Side-chain requirements for a minibinder against a fungal FAS1 domain

The binding site on the FAS1 domain of aurofusarin biosynthesis cluster protein S from Gibberella zeae posed a problem of mixed chemistry. Its helices presented leucines and aromatic rings close to lysines and exposed backbone groups, so a binder had to cover nonpolar surface without depriving the polar groups of partners. A series of variants of a 72-residue minibinder was ranked against this site. All structures and binding outcomes described here were computed, and none was measured.

Target sequence: PNSTAHALRTRPELSKLRRGLEATKLSESIYDTNAHVSQTIFAPTNAAFDRLGKTATKFLFSHGGRPYLRALLKYHVVANKTLFSDSYWPHGGAKLMDLSLIPNKDSHQFDLPTLHNNLTLQVESRKIHKKWHLNVLKDQVAEGKSHDSIPVSMPDVILMDGVMHFIDSIL

Starting binder: SVETFELTEPELSFFRLLVRSFPSPEAFLASIERFVRNAAKEIEREPDEGLEEDLIFARSLVESYRKEYLGQ

The predicted pose of the binder on its target:
């Protein structure tokens, strides 16, 4: 498995993400394998920034926009948890689902605390045609909506200290 | 009058994410209004087309805040 720094340096579709992490100094902790036990990174691709628009992207990368870029990027990182697309992992200390129900479920939803003030990120893992797909649920003001989701475009990019999932929209 | 524009749907999603990422909506407003003041002052000292575009965008964020949080 590659380090986070190596993965970001060698994948051209992540160049804006890499620049942002470095400009905001988040790289100092995210690249440091000793700063965390593991991590899950929902990595916005260059297409995600293109979808956000030229004006917002330019603003984020300006000197004055850096605090906003930092906050945005921290929301894409879940520290000390490795979430694979098949949604299975041990729940240390957490209440376990009834084991008689686990093999019967094709959909799991998780609330994951992010680096940004522990704001949570809702993630759904869904099995379709014997394959698992990962979706990030946009947490909007409207309650009860389950259809505002961002599919992971390239899941399960293994890192030395966690996993990276590519998304083509900003959370 | 102050130049602003209507935010696109992706820009509105971005706006809402930014507001939510602050300890309170008031903290976001204080931060973005500080940006507006500092940018306007710097543009008067040294005009910069890029910073002028950023200022217009920041003012558009403030306008969206007023609509969604202040009912204006």
């Amino acid at each position: 498995p590659n380090s986070t720094a190596h993965a970001l340096r060698t994948r051209p579709e992540l160049s804006k993400l890499r620049r942002g992490l470095e400009a905001t100094k988040l790289s100092e902790s995210i690249y440091d394998t000793n700063a965390h036990v593991s991590q899950t990174i929902f990595a916005p691709t260059n297409a995600a920034f293109d979808r956000l628009g030229k004006t917002a992207t330019k603003f984020l990368f300006s000197h004055g926009g850096r605090p906003y870029l930092r906050a945005l990027l921290k929301y894409h990182v879940v520290a000390n948890k490795t979430l694979f697309s098949d949604s299975y992992w041990p729940h240390g200390g957490a209440k376990l689902m009834d084991l008689s129900l686990i093999p019967n479920k094709d959909s799991h939803q998780f609330d994951l605390p992010t680096l940004h003030n522990n704001l949570t990120l809702q993630v759904e893992s869904r099995k379709i045609h014997k394959k698992w797909h990962l979706n990030v649920l946009k947490d909007q003001v409207a309650e009860g909506k389950s259809h505002d989701s961002i599919p992971v475009s390239m899941p399960d990019v293994i890192l030395m200290d966690g996993v990276m999932h590519f998304i083509d929209s900003i959370l | 009058s102050v130049e602003t524009f209507e935010l696109t749907e992706p820009e509105l999603s971005f706006f809402r994410l930014l507001v939510r990422s602050f300890p309170s909506p008031e903290a976001f407003l204080a931060s973005i209004e500080r940006f507006v003041r500092n940018a306007a002052k710097e543009i008067e000292r040294e005009p910069d087309e890029g910073l002028e575009e950023d200022l217009i965008f920041a003012r558009s964020l403030v306008e969206s805040y007023r609509k969604e949080y202040l009912g204006q």

In the starting model, the binder's first helix laid F14 against target L52, A56, L60 and L72. Its second helix gathered around target Y68, and its third met target T55, A56, K58 and F59. Each variant was made from, and compared with, the best design at that point, termed the incumbent.

The variant combining R20K, F22Y and F57L ranked far lower than the start. Binder R20 had hydrogen-bonded to target Y75 and paired with D139, loop residue F22 had touched target Y68, and F57 in the third helix had covered target T55, A56 and F59. No reliable arrangement of the complex emerged, so the loss could not be traced to one contact.

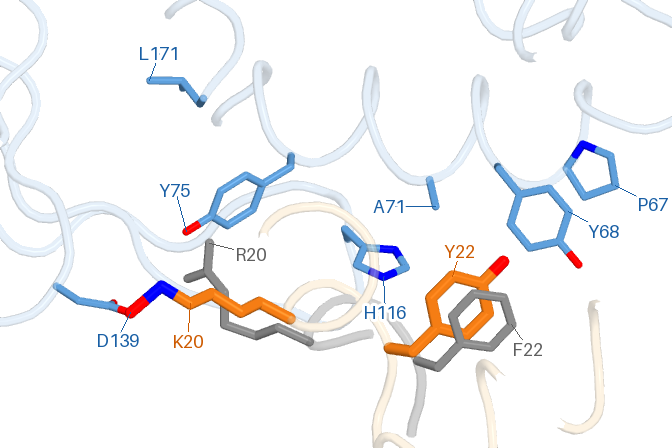
R20K and F22Y near target Y68, Y75, H116 and D139, with old side chains in gray, new ones in orange and target residues in blue. Dashes in these pictures mark polar contacts in a single prediction; a bond that most other predictions lack is treated as absent in the text.

With I32N and F57V, predicted affinity fell sharply. Binder I32, in the second helix, had rested against target Y68 and made a backbone hydrogen bond to it. The variant could not be placed with confidence, but a polar amide at 32 and a small valine at 57 plausibly withdrew nonpolar cover from two patches at once.

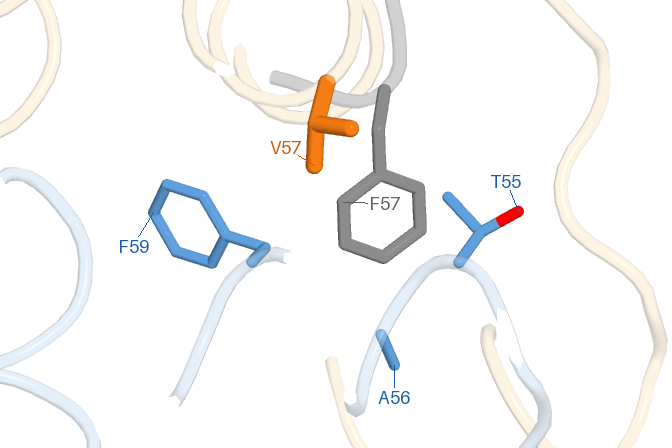
F57V beside target T55, A56 and F59.

S31I together with G50W was predicted to impair binding severely. Binder S31, in the second helix, had hydrogen-bonded to target Y68, and G50, in the third, had made a backbone hydrogen bond to target K58. The missing hydroxyl or the added bulk may have been responsible, although there was no dependable model to inspect.

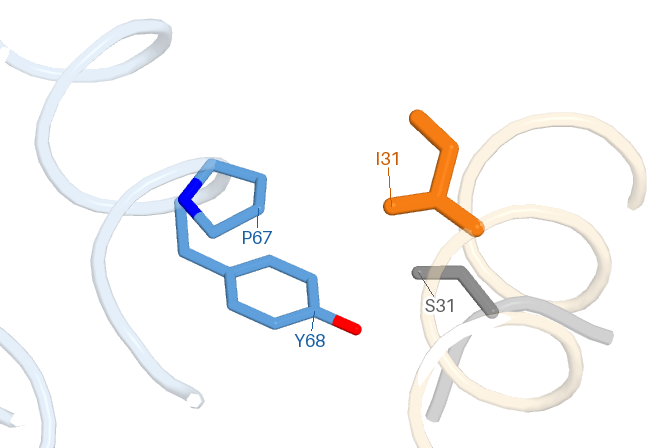
S31I beside target P67 and Y68.

The pair L17S and F22Y ranked higher and gave a new incumbent. In the first helix, L17 had lain against target Y75 and L171, whereas serine hydrogen-bonded to target K138 and the backbone of L171. A small hydroxyl probably suited these polar partners. Binder Y22 touched target Y68 as phenylalanine had, which made the serine the likelier source of the gain without isolating it.

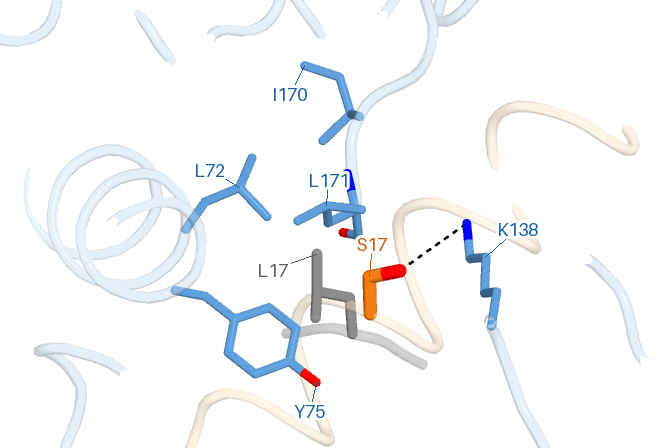
L17S among target L72, Y75, K138 and L171.

Predicted affinity rose with Y22F, F35N and G50Y, and all three were carried forward. The restored F22 stayed against target Y68. In the second helix, F35 had contacted target F59 and G64, while asparagine lay against G64 and P67 and hydrogen-bonded to the G64 backbone, a natural role for an amide. Binder Y50 found no lasting partner. The binder also shifted, bringing its L7 to target T55 and its E11 to target G53 and K54, so the benefit may have been distributed.

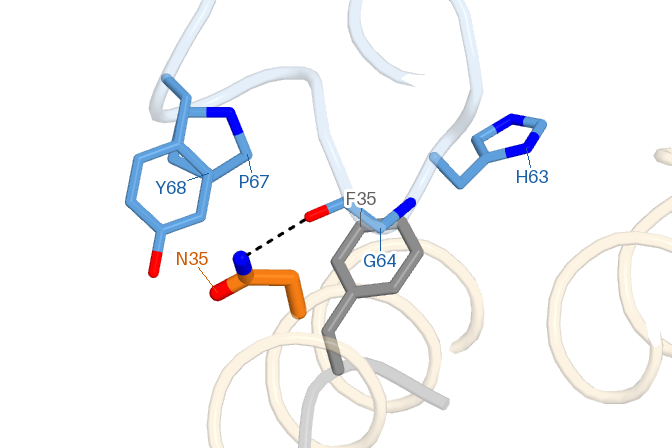
F35N near target H63, G64, P67 and Y68, with the old binder superimposed on the new pose.

The variant bearing E11L, F28M and F57D ranked far lower. In the first helix, E11 had hydrogen-bonded to the backbone of target K54, T55 and A56, which a leucine side chain cannot do, and L11 only grazed the surface. In the second helix, M28 lost the hold that F28 had on target F59 and Y68. Binder D57 formed a salt bridge with target K58 in a shifted complex, apparently too little to offset these losses and that of its own ring.

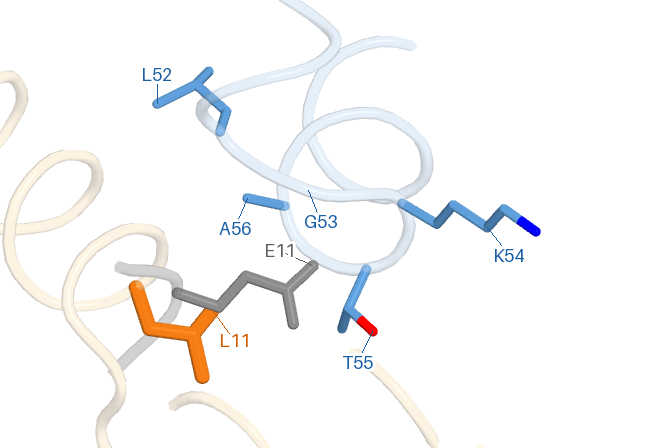
E11L beside target residues L52 to A56.

F15M and F57Y caused a large fall in predicted affinity. Binder F15, in the first helix, had contacted target A56 and F59, and F57 had also leaned on F59. Loosening one contact while adding a hydroxyl to the other may have disrupted this nonpolar cluster, but the complex was too uncertain to confirm it.

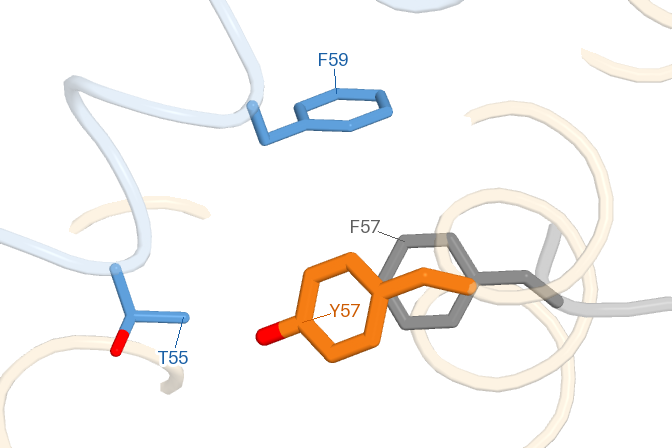
F57Y beside target T55 and F59, with the old binder superimposed on the new pose.

Combining F28L with F57D was predicted to impair binding greatly. Binder L28 still reached target Y68 but no longer F59, and D57 again exchanged ring packing for a salt bridge to target K58. The binder shifted as well. A charge pair, probably exposed to water, seemed a poor replacement for two rings against F59.

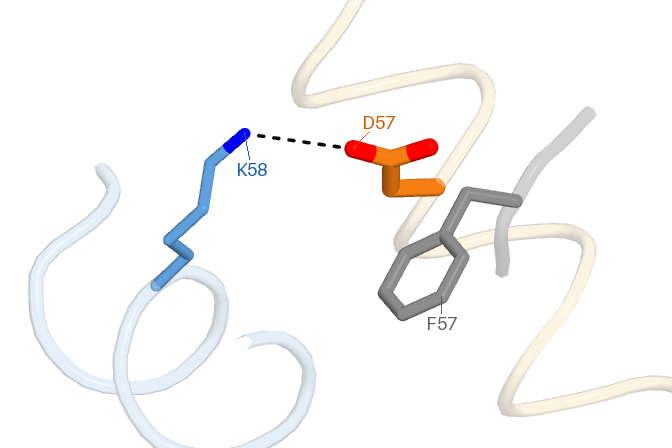
F57D with target K58, the old binder being superimposed on the new pose.

The variant with F14L and D54V ranked higher and became the incumbent. Binder L14 kept target L52 and L60 and reached L72 in place of A56, so an aliphatic side chain could serve this leucine-rich patch. In the third helix, D54 had hydrogen-bonded to target H63, whereas valine settled against target K58, F59 and S62. The binder moved again, and its S13 and S17 regained hydrogen bonds to target K138. Better nonpolar fit was a reasonable explanation, though the two changes were not separated.

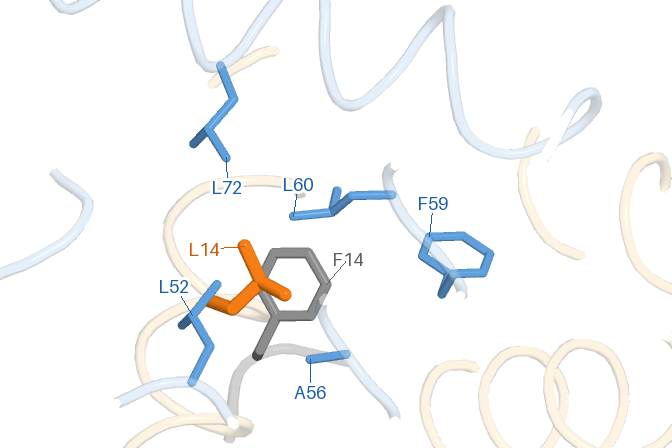
F14L among target L52, A56, F59, L60 and L72.

R20K with Y50G left predicted affinity about the same, and the incumbent was retained. Lysine gave up the arginine's contacts with target Y75 and L171, but kept L119 and formed a salt bridge with D139. Glycine only brushed target K58, where tyrosine had hydrogen-bonded to the backbone and lain across K58 and S62. Either these contacts mattered little or the gains and losses cancelled.

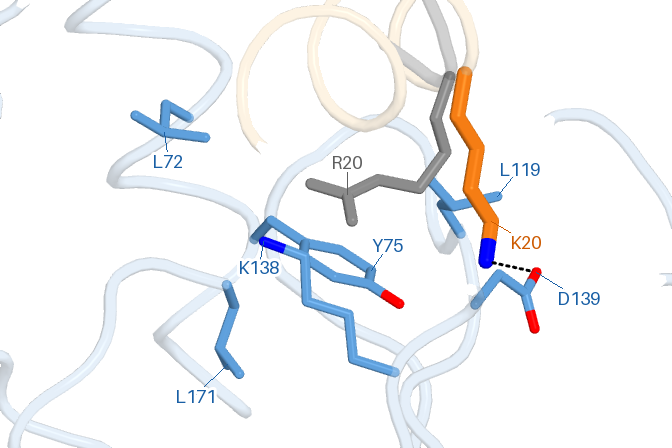
R20K near target Y75, L119, D139 and L171.

Together, F5L, S21F and S31I ranked lower. Binder loop residue 5 lost its contact with target T55. In the first helix, F21 reached beyond the serine's partner, target H116, to A71, L72, Y75 and L119. Binder I31 touched target P67 and Y68 but lost the hydrogen bonds to Y68, and F28 also left that ring. The wider nonpolar contact at 21 was thus not enough, perhaps because the arrangement around Y68 had been disturbed.

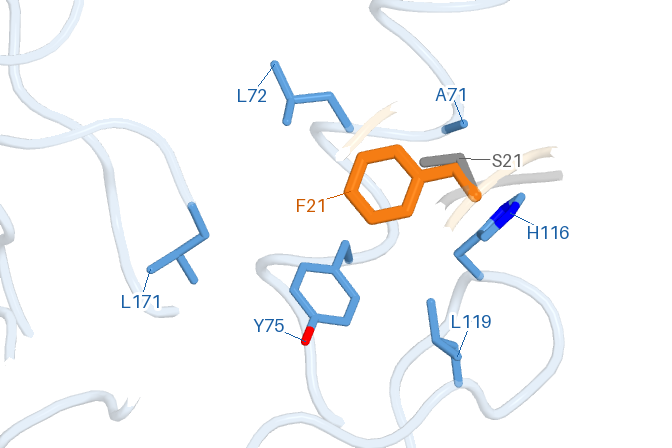
S21F among target A71, L72, Y75, H116 and L119.

The variant containing V2D and Y50G ranked about level with the incumbent and was not adopted. Binder loop position 2 had no stable target contact in either form, and glycine again surrendered most of the tyrosine's contacts. This strengthened the inference that Y50 contributed little.

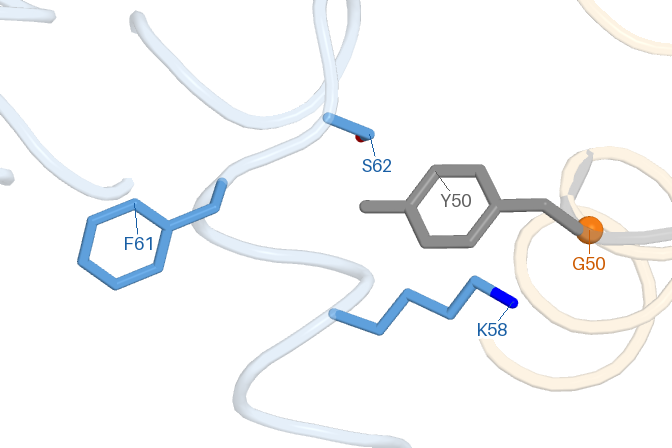
Y50G beside target K58, F61 and S62.

When R20K was paired with F22Y, predicted affinity fell. Binder K20 hydrogen-bonded to target Y75 but lacked the arginine's contacts with L119 and L171, Y22 remained on target Y68, and S17 lost its bond to target K138. Each change had been tolerated in another setting, so the cost probably depended on context, and the contacts did not clearly assign it.

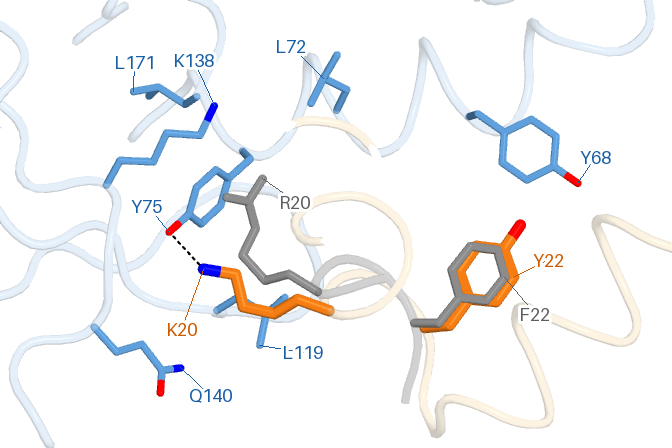
R20K and F22Y near target Y68, Y75, L119, K138 and L171.

S17I with F57T ranked far lower. Isoleucine lacked the hydroxyl available to S17 for bonding with target K138 and L171, and threonine was probably too small to span target T55, A56 and F59. The prediction yielded no trustworthy binding geometry with which to test either explanation.

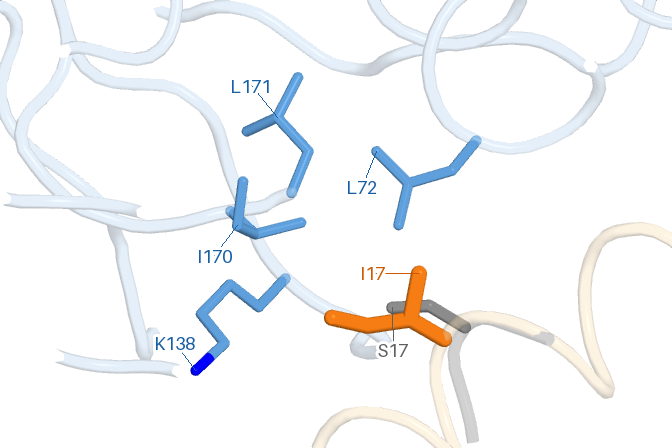
S17I near target L72, K138, I170 and L171.

The best design overall therefore carried F14L, L17S, F35N, G50Y and D54V. It ranked far higher than the start, and its interface was predicted with confidence.

Final binder: SVETFELTEPELSLFRSLVRSFPSPEAFLASIERNVRNAAKEIEREPDEYLEEVLIFARSLVESYRKEYLGQ

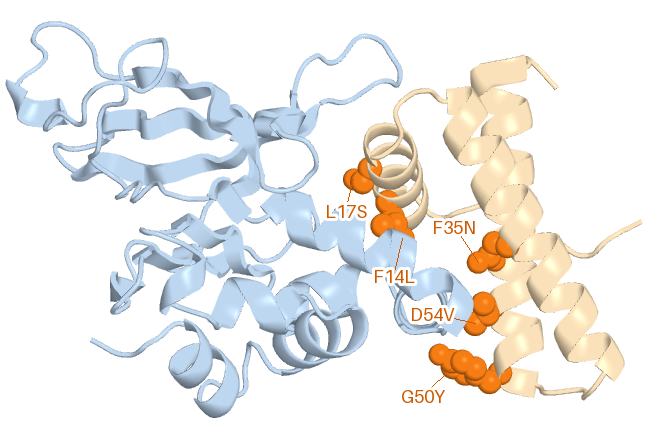
The whole final complex, with the target in pale blue, the binder in pale orange and side chains that differ from the start as orange spheres.

The predictions favored a binder that covered three nonpolar patches. Binder F57, supported by I32, V54 and L61, covered the region around target F59. Binder F22, F28 and I32 surrounded target Y68, and binder L14 met target L52, L60 and L72. Beside these patches, the favored side chains were small hydrogen-bonding ones, with S17 at target K138 and L171, S31 at target Y68 and N35 at the backbone of target G64. Binder positions 2 and 50 appeared tolerant of aspartate and glycine respectively, while arginine at 20 and phenylalanine at 22 were the safer choices.

The predictions argued most consistently against replacing binder F57, since every variant that did so ranked far lower, although each carried other changes too. With the same reservation, they disfavored isoleucine at 31 and removal of the ring at 28. Overall, they favored keeping aromatic packing on target F59 and Y68, and placing polar groups where the target offered a partner without the loss of those anchoring rings.